Substitutions in a nanobody against a plant hexosyltransferase

Target sequence: MNCFGGNDQNDEAKFRNPKFVSLLNHLRFYLPEIHPSLEKVVLLDDDVVVQKDLTVLFSLDLHGNVNGAVETCLEGFHRFYRYLNFSDTRISAKFDPQACGWAIGMNIFDLIAWKRANVTSRYHNWQEQNADRMLWKTGTLPAGLLTFYGLVEPLDRRCMCLV
Starting nanobody sequence: QVQLVESGGGLVQAGGSLRLSCAASGYVSTIYVMGWFRQAPGKEREGVAAMILRTGTTLYADSVKGRFTISRDKGKNTVYLQMDSLKPEDTATYYCAALSVRRGRLLPTQWGQGTQVTVSS

Predicted starting complex, target first:
Amino acid sequence: MNCFGGNDQNDEAKFRNPKFVSLLNHLRFYLPEIHPSLEKVVLLDDDVVVQKDLTVLFSLDLHGNVNGAVETCLEGFHRFYRYLNFSDTRISAKFDPQACGWAIGMNIFDLIAWKRANVTSRYHNWQEQNADRMLWKTGTLPAGLLTFYGLVEPLDRRCMCLV
Amino acid sequence: QVQLVESGGGLVQAGGSLRLSCAASGYVSTIYVMGWFRQAPGKEREGVAAMILRTGTTLYADSVKGRFTISRDKGKNTVYLQMDSLKPEDTATYYCAALSVRRGRLLPTQWGQGTQVTVSS
Repeated sequence: MNCFGGNDQNDEAKFRNPKFVSLLNHLRFYLPEIHPSLEKVVLLDDDVVVQKDLTVLFSLDLHGNVNGAVETCLEGFHRFYRYLNFSDTRISAKFDPQACGWAIGMNIFDLIAWKRANVTSRYHNWQEQNADRMLWKTGTLPAGLLTFYGLVEPLDRRCMCLV
Repeated sequence: QVQLVESGGGLVQAGGSLRLSCAASGYVSTIYVMGWFRQAPGKEREGVAAMILRTGTTLYADSVKGRFTISRDKGKNTVYLQMDSLKPEDTATYYCAALSVRRGRLLPTQWGQGTQVTVSS
């Protein structure tokens, strides 16, 4: 019942191009609709190579949060201001421009907590507000920063050794 | 196993319309997402539209938003792609796909044979 299976490495190589994966990346915001019986999912970006067994990630306690992710603001200086338009009051009134970003290439999602927090509805609301492209231009990470705000469990940085 | 069969391709003038169909058969209870992809000569395959079958939720590539509509037939495992206001750059082989999560990624796991769409100017 996890997201890992199959041994077809040739299919992975065929699907790396940006236009092929762009549509698929937005489907991640619909995981409970796609897989209504799953309780926890490890989701990887298409360019991530798994180097070790990821089973340990399923045992991590997310403490009621929805999104287990490795933060990126200390070593990579990736904070909200890099991705979101803080000149727009819809952003500046609600968010700290210095809030920490997180790496989108590996996420552990608690789908029970996801449904409880109505995460897919939060995603829709931000997409509707961004119809004019004034909050962010493009990309999955900016939408994720807003959608999961307050729902992220910081993972130990050593989790990145698995990928 | 799941089999996907596309139909409805053809030659059409710019500004015209065409409707593609994709019928799924076999072990269809495992299909959660169906999508349309296209590939023009000399280019890489790109995503066009997708539908989550359980809920009817649809997603579109920016290049086709407002012109293309993905829909489904209620009594069958068939999805459609209505293509309006067609442009020469929409010329491609269009593929239907069933998508599943594989190795932590949501990817096409089954493809149709493809149907050619040619838009003349």

The target is a hexosyltransferase from seed plants, an enzyme of the class that transfers hexose sugars; the sequence may cover only one domain. Every structure and every verdict on binding below comes out of a computer model, not a laboratory measurement. Residues are numbered sequentially along each chain, not by an antibody scheme.

Consider the site first. Target helices offer a greasy surface: Phe20, Leu23, Leu24, Leu27, Tyr30 and Ile34. A strand containing Leu44 runs beside them, and polar groups sit around them: Asn17, Lys19, Glu33, His35, Asp45 and Arg133. The nanobody meets this surface with all three CDR loops and part of its framework. In CDR2, Ile52 and Leu59 cover the greasy helix while Arg54, Thr55 and Thr57 hydrogen-bond to Glu33. In CDR3, Leu99, Leu106 and Pro108 rest on the helices and Arg105 reaches the strand and the loop after it. Framework Asp62 forms a salt bridge with Arg133. This starting design is the first baseline.

1. What happens when four loop positions change together, L59F/G104D/R105H/P108I? In the baseline, Leu59 packs on His26, Leu27 and Tyr30, and Gly104 pairs backbone to backbone with Leu44. Arg105 packs on Leu44 and hydrogen-bonds to the backbone of Asp45 and Val48, while Pro108 covers Phe20 and Leu24.
Result: The design comes out behind in the prediction, and the baseline stays. Phe59 keeps all its predecessor's contacts, but Asp104 loses the backbone pairing, His105 touches only Phe58, and Ile108 has almost nothing to hold. The shorter His105 probably cannot replace arginine's reach, though the four changes cannot be separated.

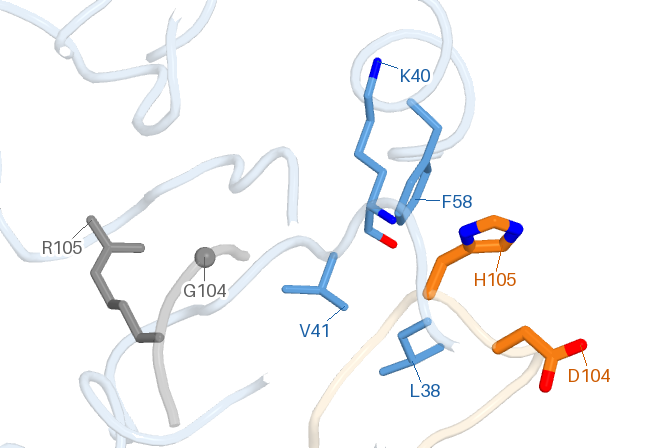
R105H and G104D near target residues Leu38, Lys40, Val41 and Phe58, with the old side chains gray, the new ones orange and the target blue. These views use one predicted model apiece and draw its polar contacts as dashes; the description keeps to bonds found in a majority of the models.

2. Suppose only Arg105 changes, and its charge is reversed: R105D. What becomes of its packing on Leu44 and its hydrogen bonds to the backbone of Asp45 and Val48?
Result: By the model, this design is less likely to bind than the baseline, which stays. Asp105 finds no steady partner, the pose shifts, and the backbone pairings of Gly47 with Lys19 and Gly104 with Leu44 disappear. A likely reason is charge: an acidic side chain suits a neighborhood containing Asp45 and Asp46 poorly.

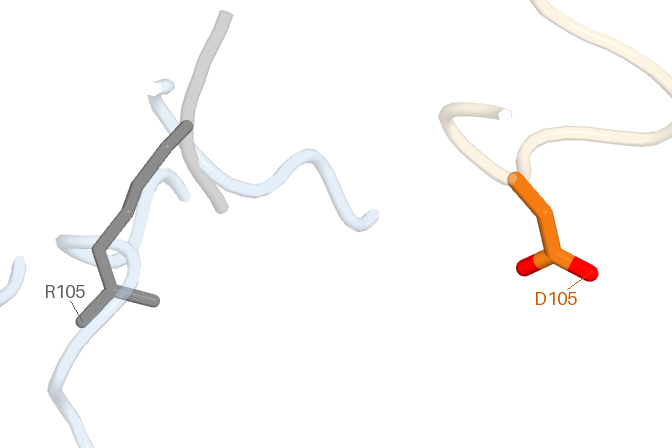
R105D, with no target residue close enough to be drawn.

3. Now take the charge away without reversing it: R105V. Can a small greasy side chain do the work of Arg105 at Leu44, Asp45 and Val48?
Result: The modelled interface deteriorates, and the baseline is kept. Val105 packs on Phe58, but the same two backbone pairings are lost, along with Leu106's contact with Leu27. Valine is short and cannot hydrogen-bond through its side chain, which probably matters here.

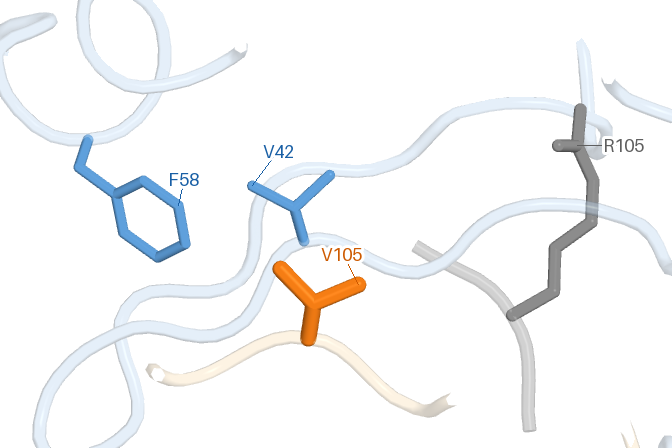
R105V near target residues Val42 and Phe58.

4. At the start of CDR3, Leu99 packs on Leu24 of the target. Would a larger aromatic side chain serve better there, as in L99Y?
Result: This one falls behind the baseline in the prediction and is not adopted. Tyr99 still packs on Leu24, but the pose shifts: Val33 leaves Ile34, Glu44 leaves Asn17, and Phe37 trades Phe20 for Val21 and Leu24. The bulkier ring may be forcing that rearrangement.

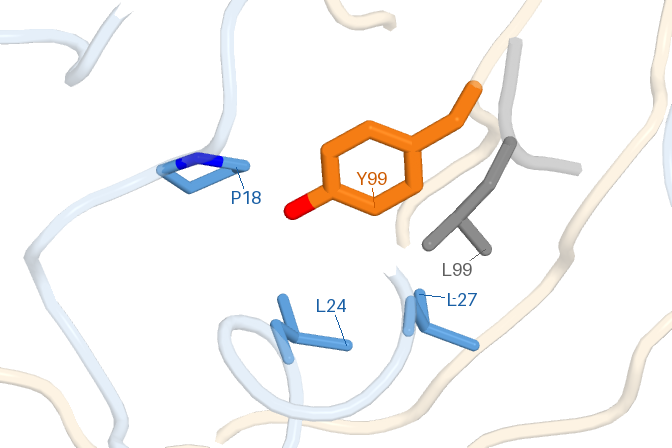
L99Y near target residues Pro18, Leu24 and Leu27.

5. Leu107, late in CDR3, makes only a slight contact with Leu24. Does a position with so little contact tolerate L107P?
Result: The model rates the design less likely to bind, so the baseline stands. Pro107 has no steady contact, and the shifted pose loses Tyr32 on His35, Val33 on Ile34 and Glu44 on Asn17. Since the original contact was so slight, direct contacts explain little of this.

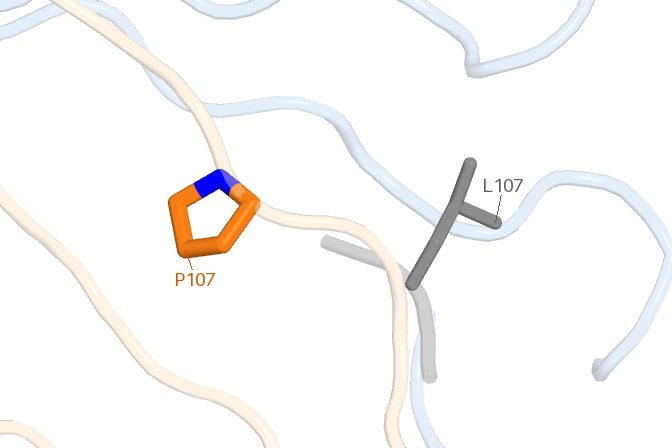
L107P, with no target residue close enough to be drawn.

6. In CDR2, Arg54 hydrogen-bonds to the backbone of Glu33 and packs on Pro36. What if the length is roughly kept but the charge removed, with R54M?
Result: The design trails the baseline, which is retained. Met54 still packs on Pro36 but loses the hydrogen bond, as an uncharged, nonpolar side chain would be expected to. Tyr32 gains a hydrogen bond to His35, yet the backbone pairings of Gly47 and Gly104 are lost in the shifted pose.

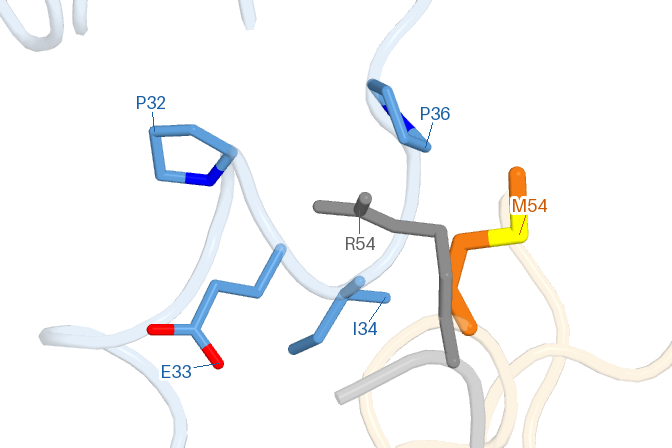
R54M near target residues Pro32, Glu33, Ile34 and Pro36.

7. Return to Leu107 and its slight touch on Leu24. How does an acidic replacement, L107D, fare?
Result: The modelled interface deteriorates badly, and the baseline holds. Asp107 has no steady contact, and the shift costs Arg45 its packing on Phe20 as well as the Gly47 and Gly104 pairings. A charged group is probably a poor fit beside this greasy surface, although the position itself contributes little direct contact.

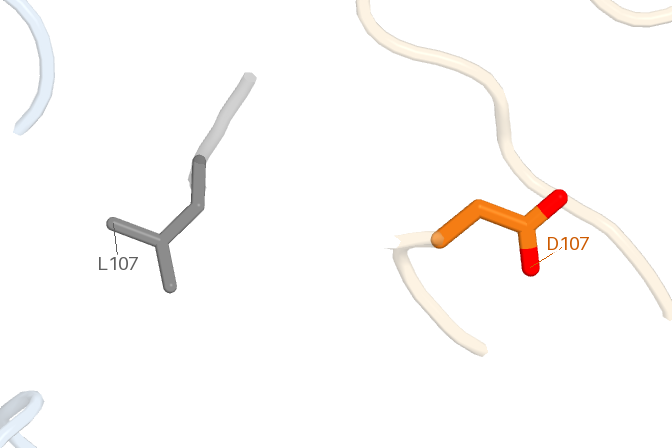
L107D, with no target residue close enough to be drawn.

8. Tyr32 in CDR1 packs on Ile34 and His35. What does exchanging this large aromatic for a compact proline, Y32P, do?
Result: The design comes out ahead in the prediction and becomes the new baseline. Pro32 keeps Ile34 but gives up His35, and Leu99 loosens its hold on Leu24. The contacts are fewer, so they do not explain the gain.

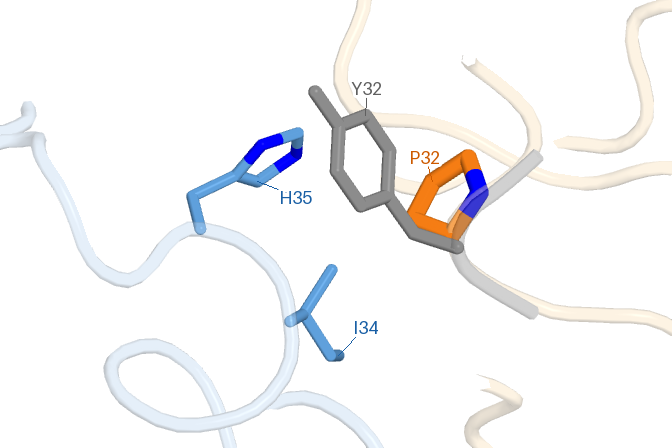
Y32P near target residues Ile34 and His35.

9. With Pro32 in place, Leu99 only brushes Leu24 and Leu27. Does L99I, a change of shape at equal size, make a difference?
Result: It does: the modelled interface improves, and this design is the baseline from here on. Ile99 now packs on both Leu24 and Leu27, and Pro108 gains Leu24. A greasy side chain of the same size but different branching appears to fill the space better.

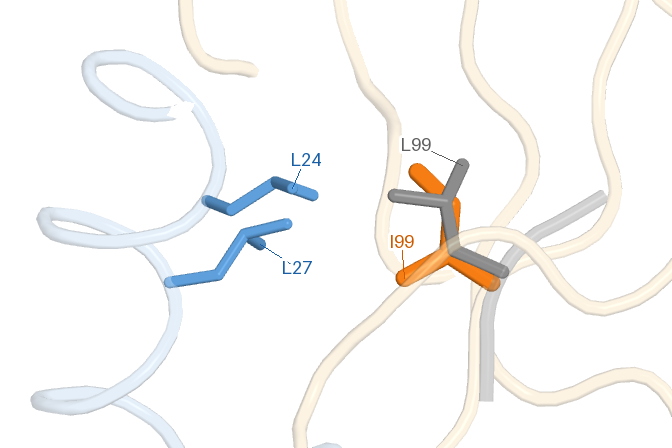
L99I near target residues Leu24 and Leu27.

10. Can four contact residues be reshaped at once, I52F/L59Y/R105Y/L106V? In the baseline, Ile52 packs on Leu27, Tyr30, Glu33 and Ile34, and Leu59 on His26, Leu27 and Tyr30. Arg105 packs on Leu44 and Asp46 and hydrogen-bonds to the backbone of Val48; Leu106 packs on Leu27, Arg28 and Ile34.
Result: By the model, the design is far less likely to bind, and the baseline remains. Phe52 drops Ile34, Tyr59 drops Leu27 and Tyr30, Tyr105 has only glancing contacts, and Arg54 loses its hydrogen bond to Glu33. The loss of arginine's charge may contribute, but no single substitution can be blamed.

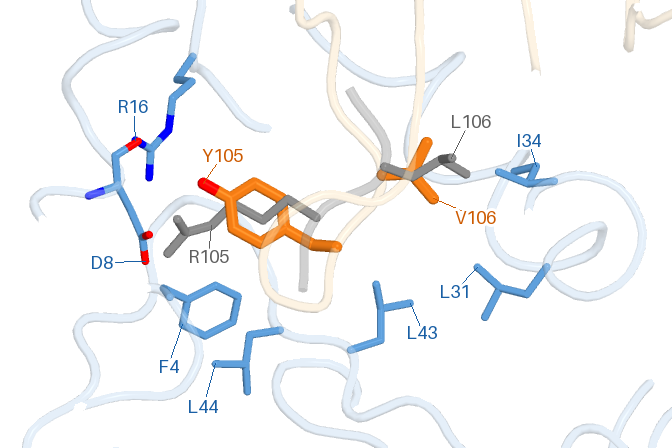
R105Y and L106V near target residues including Arg16, Leu31, Ile34, Leu43 and Leu44.

11. Ser29 in CDR1 has no steady contact with the target. Does adding a negative charge there, S29D, matter?
Result: The prediction barely moves, so the baseline is unchanged. Asp29 also touches nothing steadily. Arg105 gains a hydrogen bond to the backbone of Asp45, but that brings no clear benefit; a position away from the target may simply have little influence.

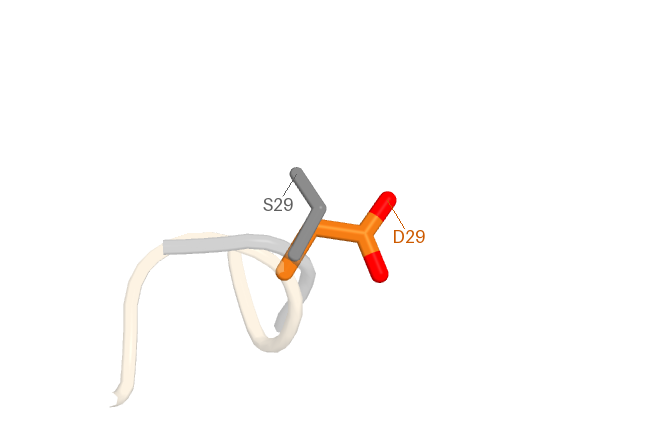
S29D, with no target residue close enough to be drawn.

12. What follows from P32R/G104L/R105E/L106Y? Here Pro32 packs on Ile34, Gly104 pairs with the backbone of Leu44, Arg105 holds Leu44, Asp46 and Val48, and Leu106 covers Leu27, Arg28 and Ile34.
Result: The design falls far behind, and the baseline stays. Arg32 still reaches Ile34, and Tyr106 gains a hydrogen bond to His35 but leaves the greasy helix. Leu104 packs on Leu38 without the backbone pairing, and Glu105 has no steady contact, plausibly because its charge matches that of the nearby aspartates. The separate effects remain unknown.

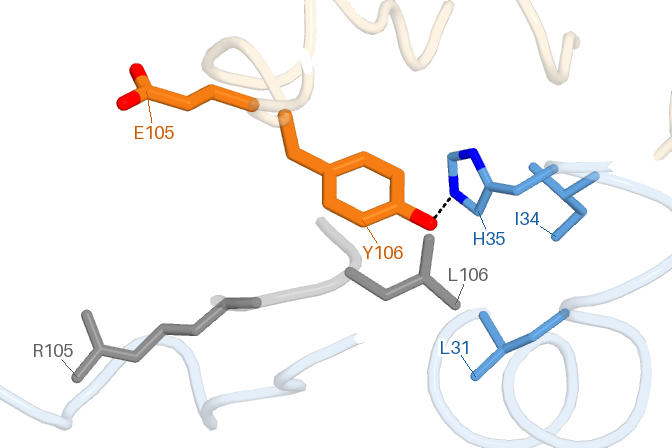
L106Y and R105E near target residues Leu31, Ile34 and His35.

13. Next comes R54N/I99L/S100H/P108V. Arg54 hydrogen-bonds to the backbone of Glu33 and packs on Glu33 and Pro36; Ile99 packs on Leu24 and Leu27; Ser100 touches nothing steadily; Pro108 covers Phe20 and Leu24. Does the interface hold?
Result: The design ranks behind the baseline, which carries on. Asn54 keeps the hydrogen bond but, being shorter, probably cannot maintain the packing. Leu99 returns to a glancing touch, His100 adds nothing, and Val108 swaps its greasy contacts for a backbone hydrogen bond to Asn17. Glu44 and Glu46 also lose their contacts. The shares of blame cannot be divided.

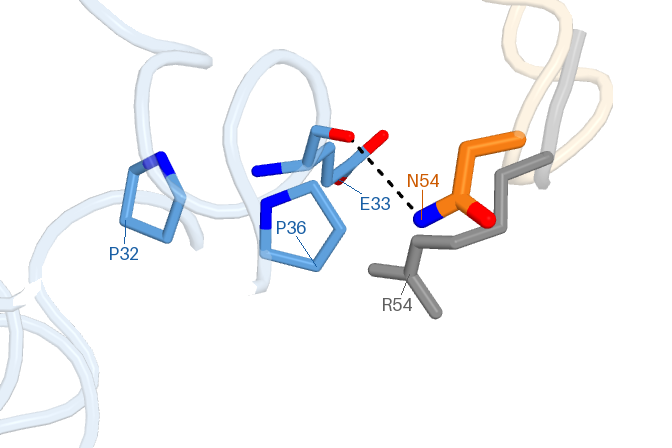
R54N near target residues Pro32, Glu33 and Pro36.

14. Val33 in CDR1 packs on Leu27 and Ile34. Would the largest aromatic side chain, V33W, take better advantage of that surface?
Result: The modelled interface deteriorates sharply, and the baseline is kept. Trp33 holds both residues and adds Leu31, while Val101 loses its packing on His35. Tryptophan may be too bulky for this place, but the contacts alone do not account for so large a drop.

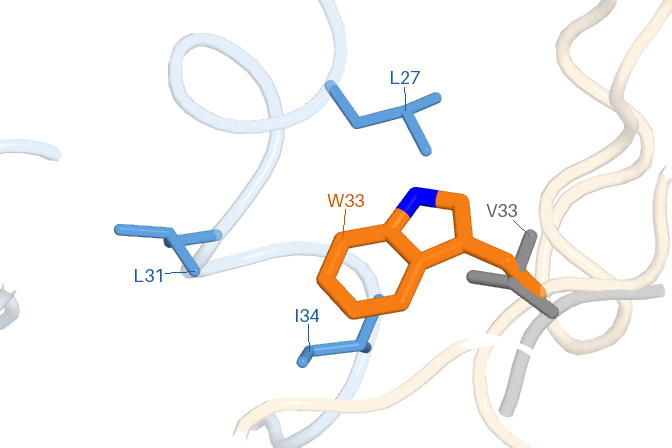
V33W near target residues Leu27, Leu31 and Ile34.

15. Ile52 sits at the center of the CDR2 contact, on Leu27, Tyr30, Glu33 and Ile34. Can a polar ring stand in for it, as in I52H?
Result: The design drops far behind the baseline, which stays. The model cannot settle on a reliable placement against the target, so no new contacts can be read. Putting a polar side chain in a largely greasy spot is the likely problem.

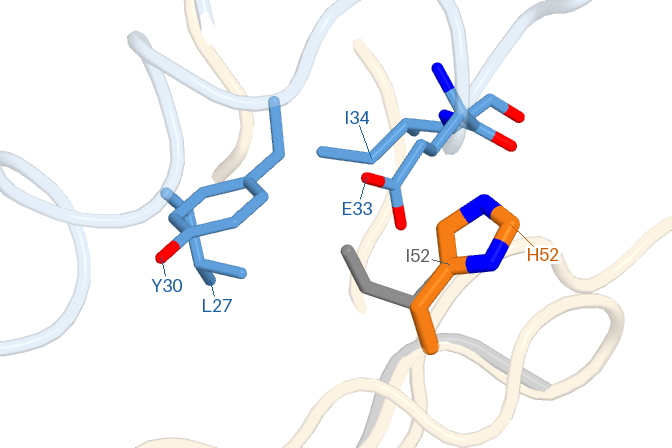
I52H, laid onto the earlier design's pose, near target residues Leu27, Tyr30, Glu33 and Ile34.

16. Consider A50G/R103S/L106R/P108A. Ala50 packs on Leu23, Arg103 just grazes Leu44, Leu106 covers Leu27, Arg28 and Ile34, and Pro108 covers Phe20 and Leu24. What do these four do together?
Result: Binding becomes far less likely in the model, and the baseline survives. Gly50 scarcely reaches Leu23, and Ser103 and Ala108 have no steady contact. Arg106 turns to Leu44 and the backbone of Asp46, abandoning the helix. Smaller side chains and a charge in a greasy position probably weaken the packing, in shares that cannot be assigned.

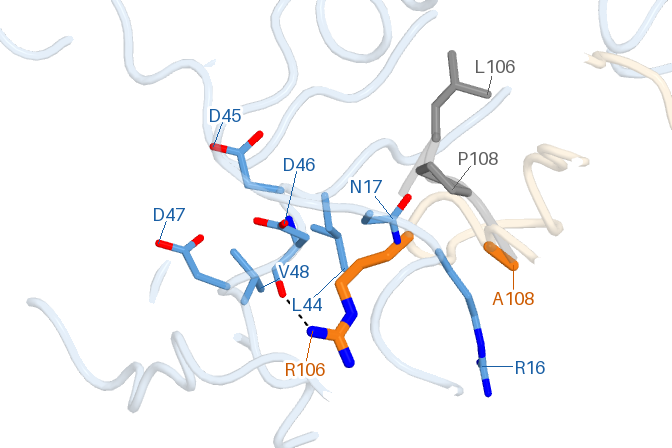
L106R and P108A near target residues including Arg16, Asn17, Leu44, Asp46 and Val48.

17. Finally, M34V/V101L/G104R/L106I. Met34 has no steady target contact; Val101 packs on His35 and makes a backbone hydrogen bond to it; Gly104 pairs with the backbone of Leu44; Leu106 covers Leu27, Arg28 and Ile34. Does this set help or hurt?
Result: The design comes out ahead in the prediction and replaces the baseline. Arg104 keeps the backbone pairing and adds packing on Val42, Leu44 and Phe58. Ile106 exchanges Ile34 for Leu43, Leu101 keeps only the packing on His35, and Val34 still touches nothing. The longer side chain at 104 plausibly widens the contact, but the gain belongs to the set.

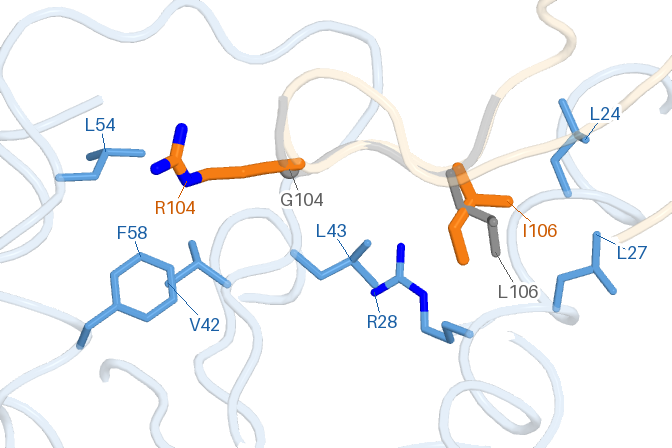
L106I and G104R near target residues Leu24, Leu27, Arg28, Val42, Leu43, Leu54 and Phe58.

This last design is the best overall, and it is predicted to be far more likely to bind than the starting one. It carries Y32P, L99I, M34V, V101L, G104R and L106I.
Final nanobody sequence: QVQLVESGGGLVQAGGSLRLSCAASGYVSTIPVVGWFRQAPGKEREGVAAMILRTGTTLYADSVKGRFTISRDKGKNTVYLQMDSLKPEDTATYYCAAISLRRRRILPTQWGQGTQVTVSS

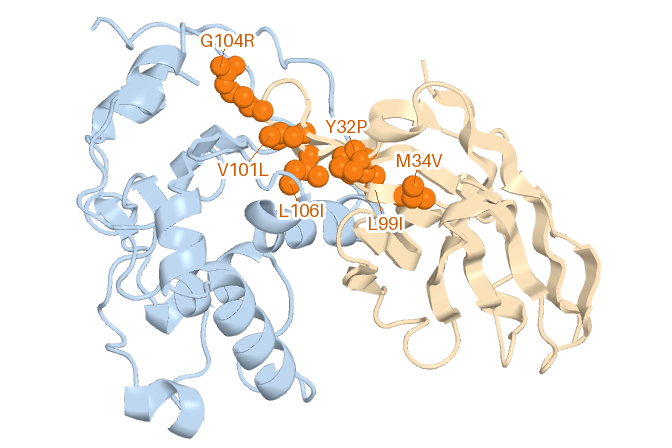
The whole final complex, with the target pale blue, the binder pale orange and the side chains that differ from the start shown as orange spheres.

What does this target want from a binder? The predictions favor greasy, well-fitted side chains over the helix. Ile52 is the clearest case, since histidine there is strongly disfavored. At 99, isoleucine beats leucine in the one direct comparison, and tyrosine fell behind leucine earlier. Val33 should not become tryptophan, and compact Pro32 is preferred to tyrosine. At 106, leucine and isoleucine appear in the favored designs; valine, tyrosine and arginine appear only in poor ones, always alongside other changes. Pro108 looks worth keeping on similarly mixed evidence.

Toward the strand and its acidic loop, the predictions favor a long, positive side chain at 105: aspartate and valine each fail alone, and histidine, tyrosine and glutamate fail in company. Arginine at 104 is promising but was never tested alone. Arg54 is best left in place, as methionine loses its hydrogen bond to Glu33, while asparagine, tested only in a group, loses its packing. Avoid acidic side chains at 105 and 107, and do not assume that a position with little contact, such as 107, is free to change.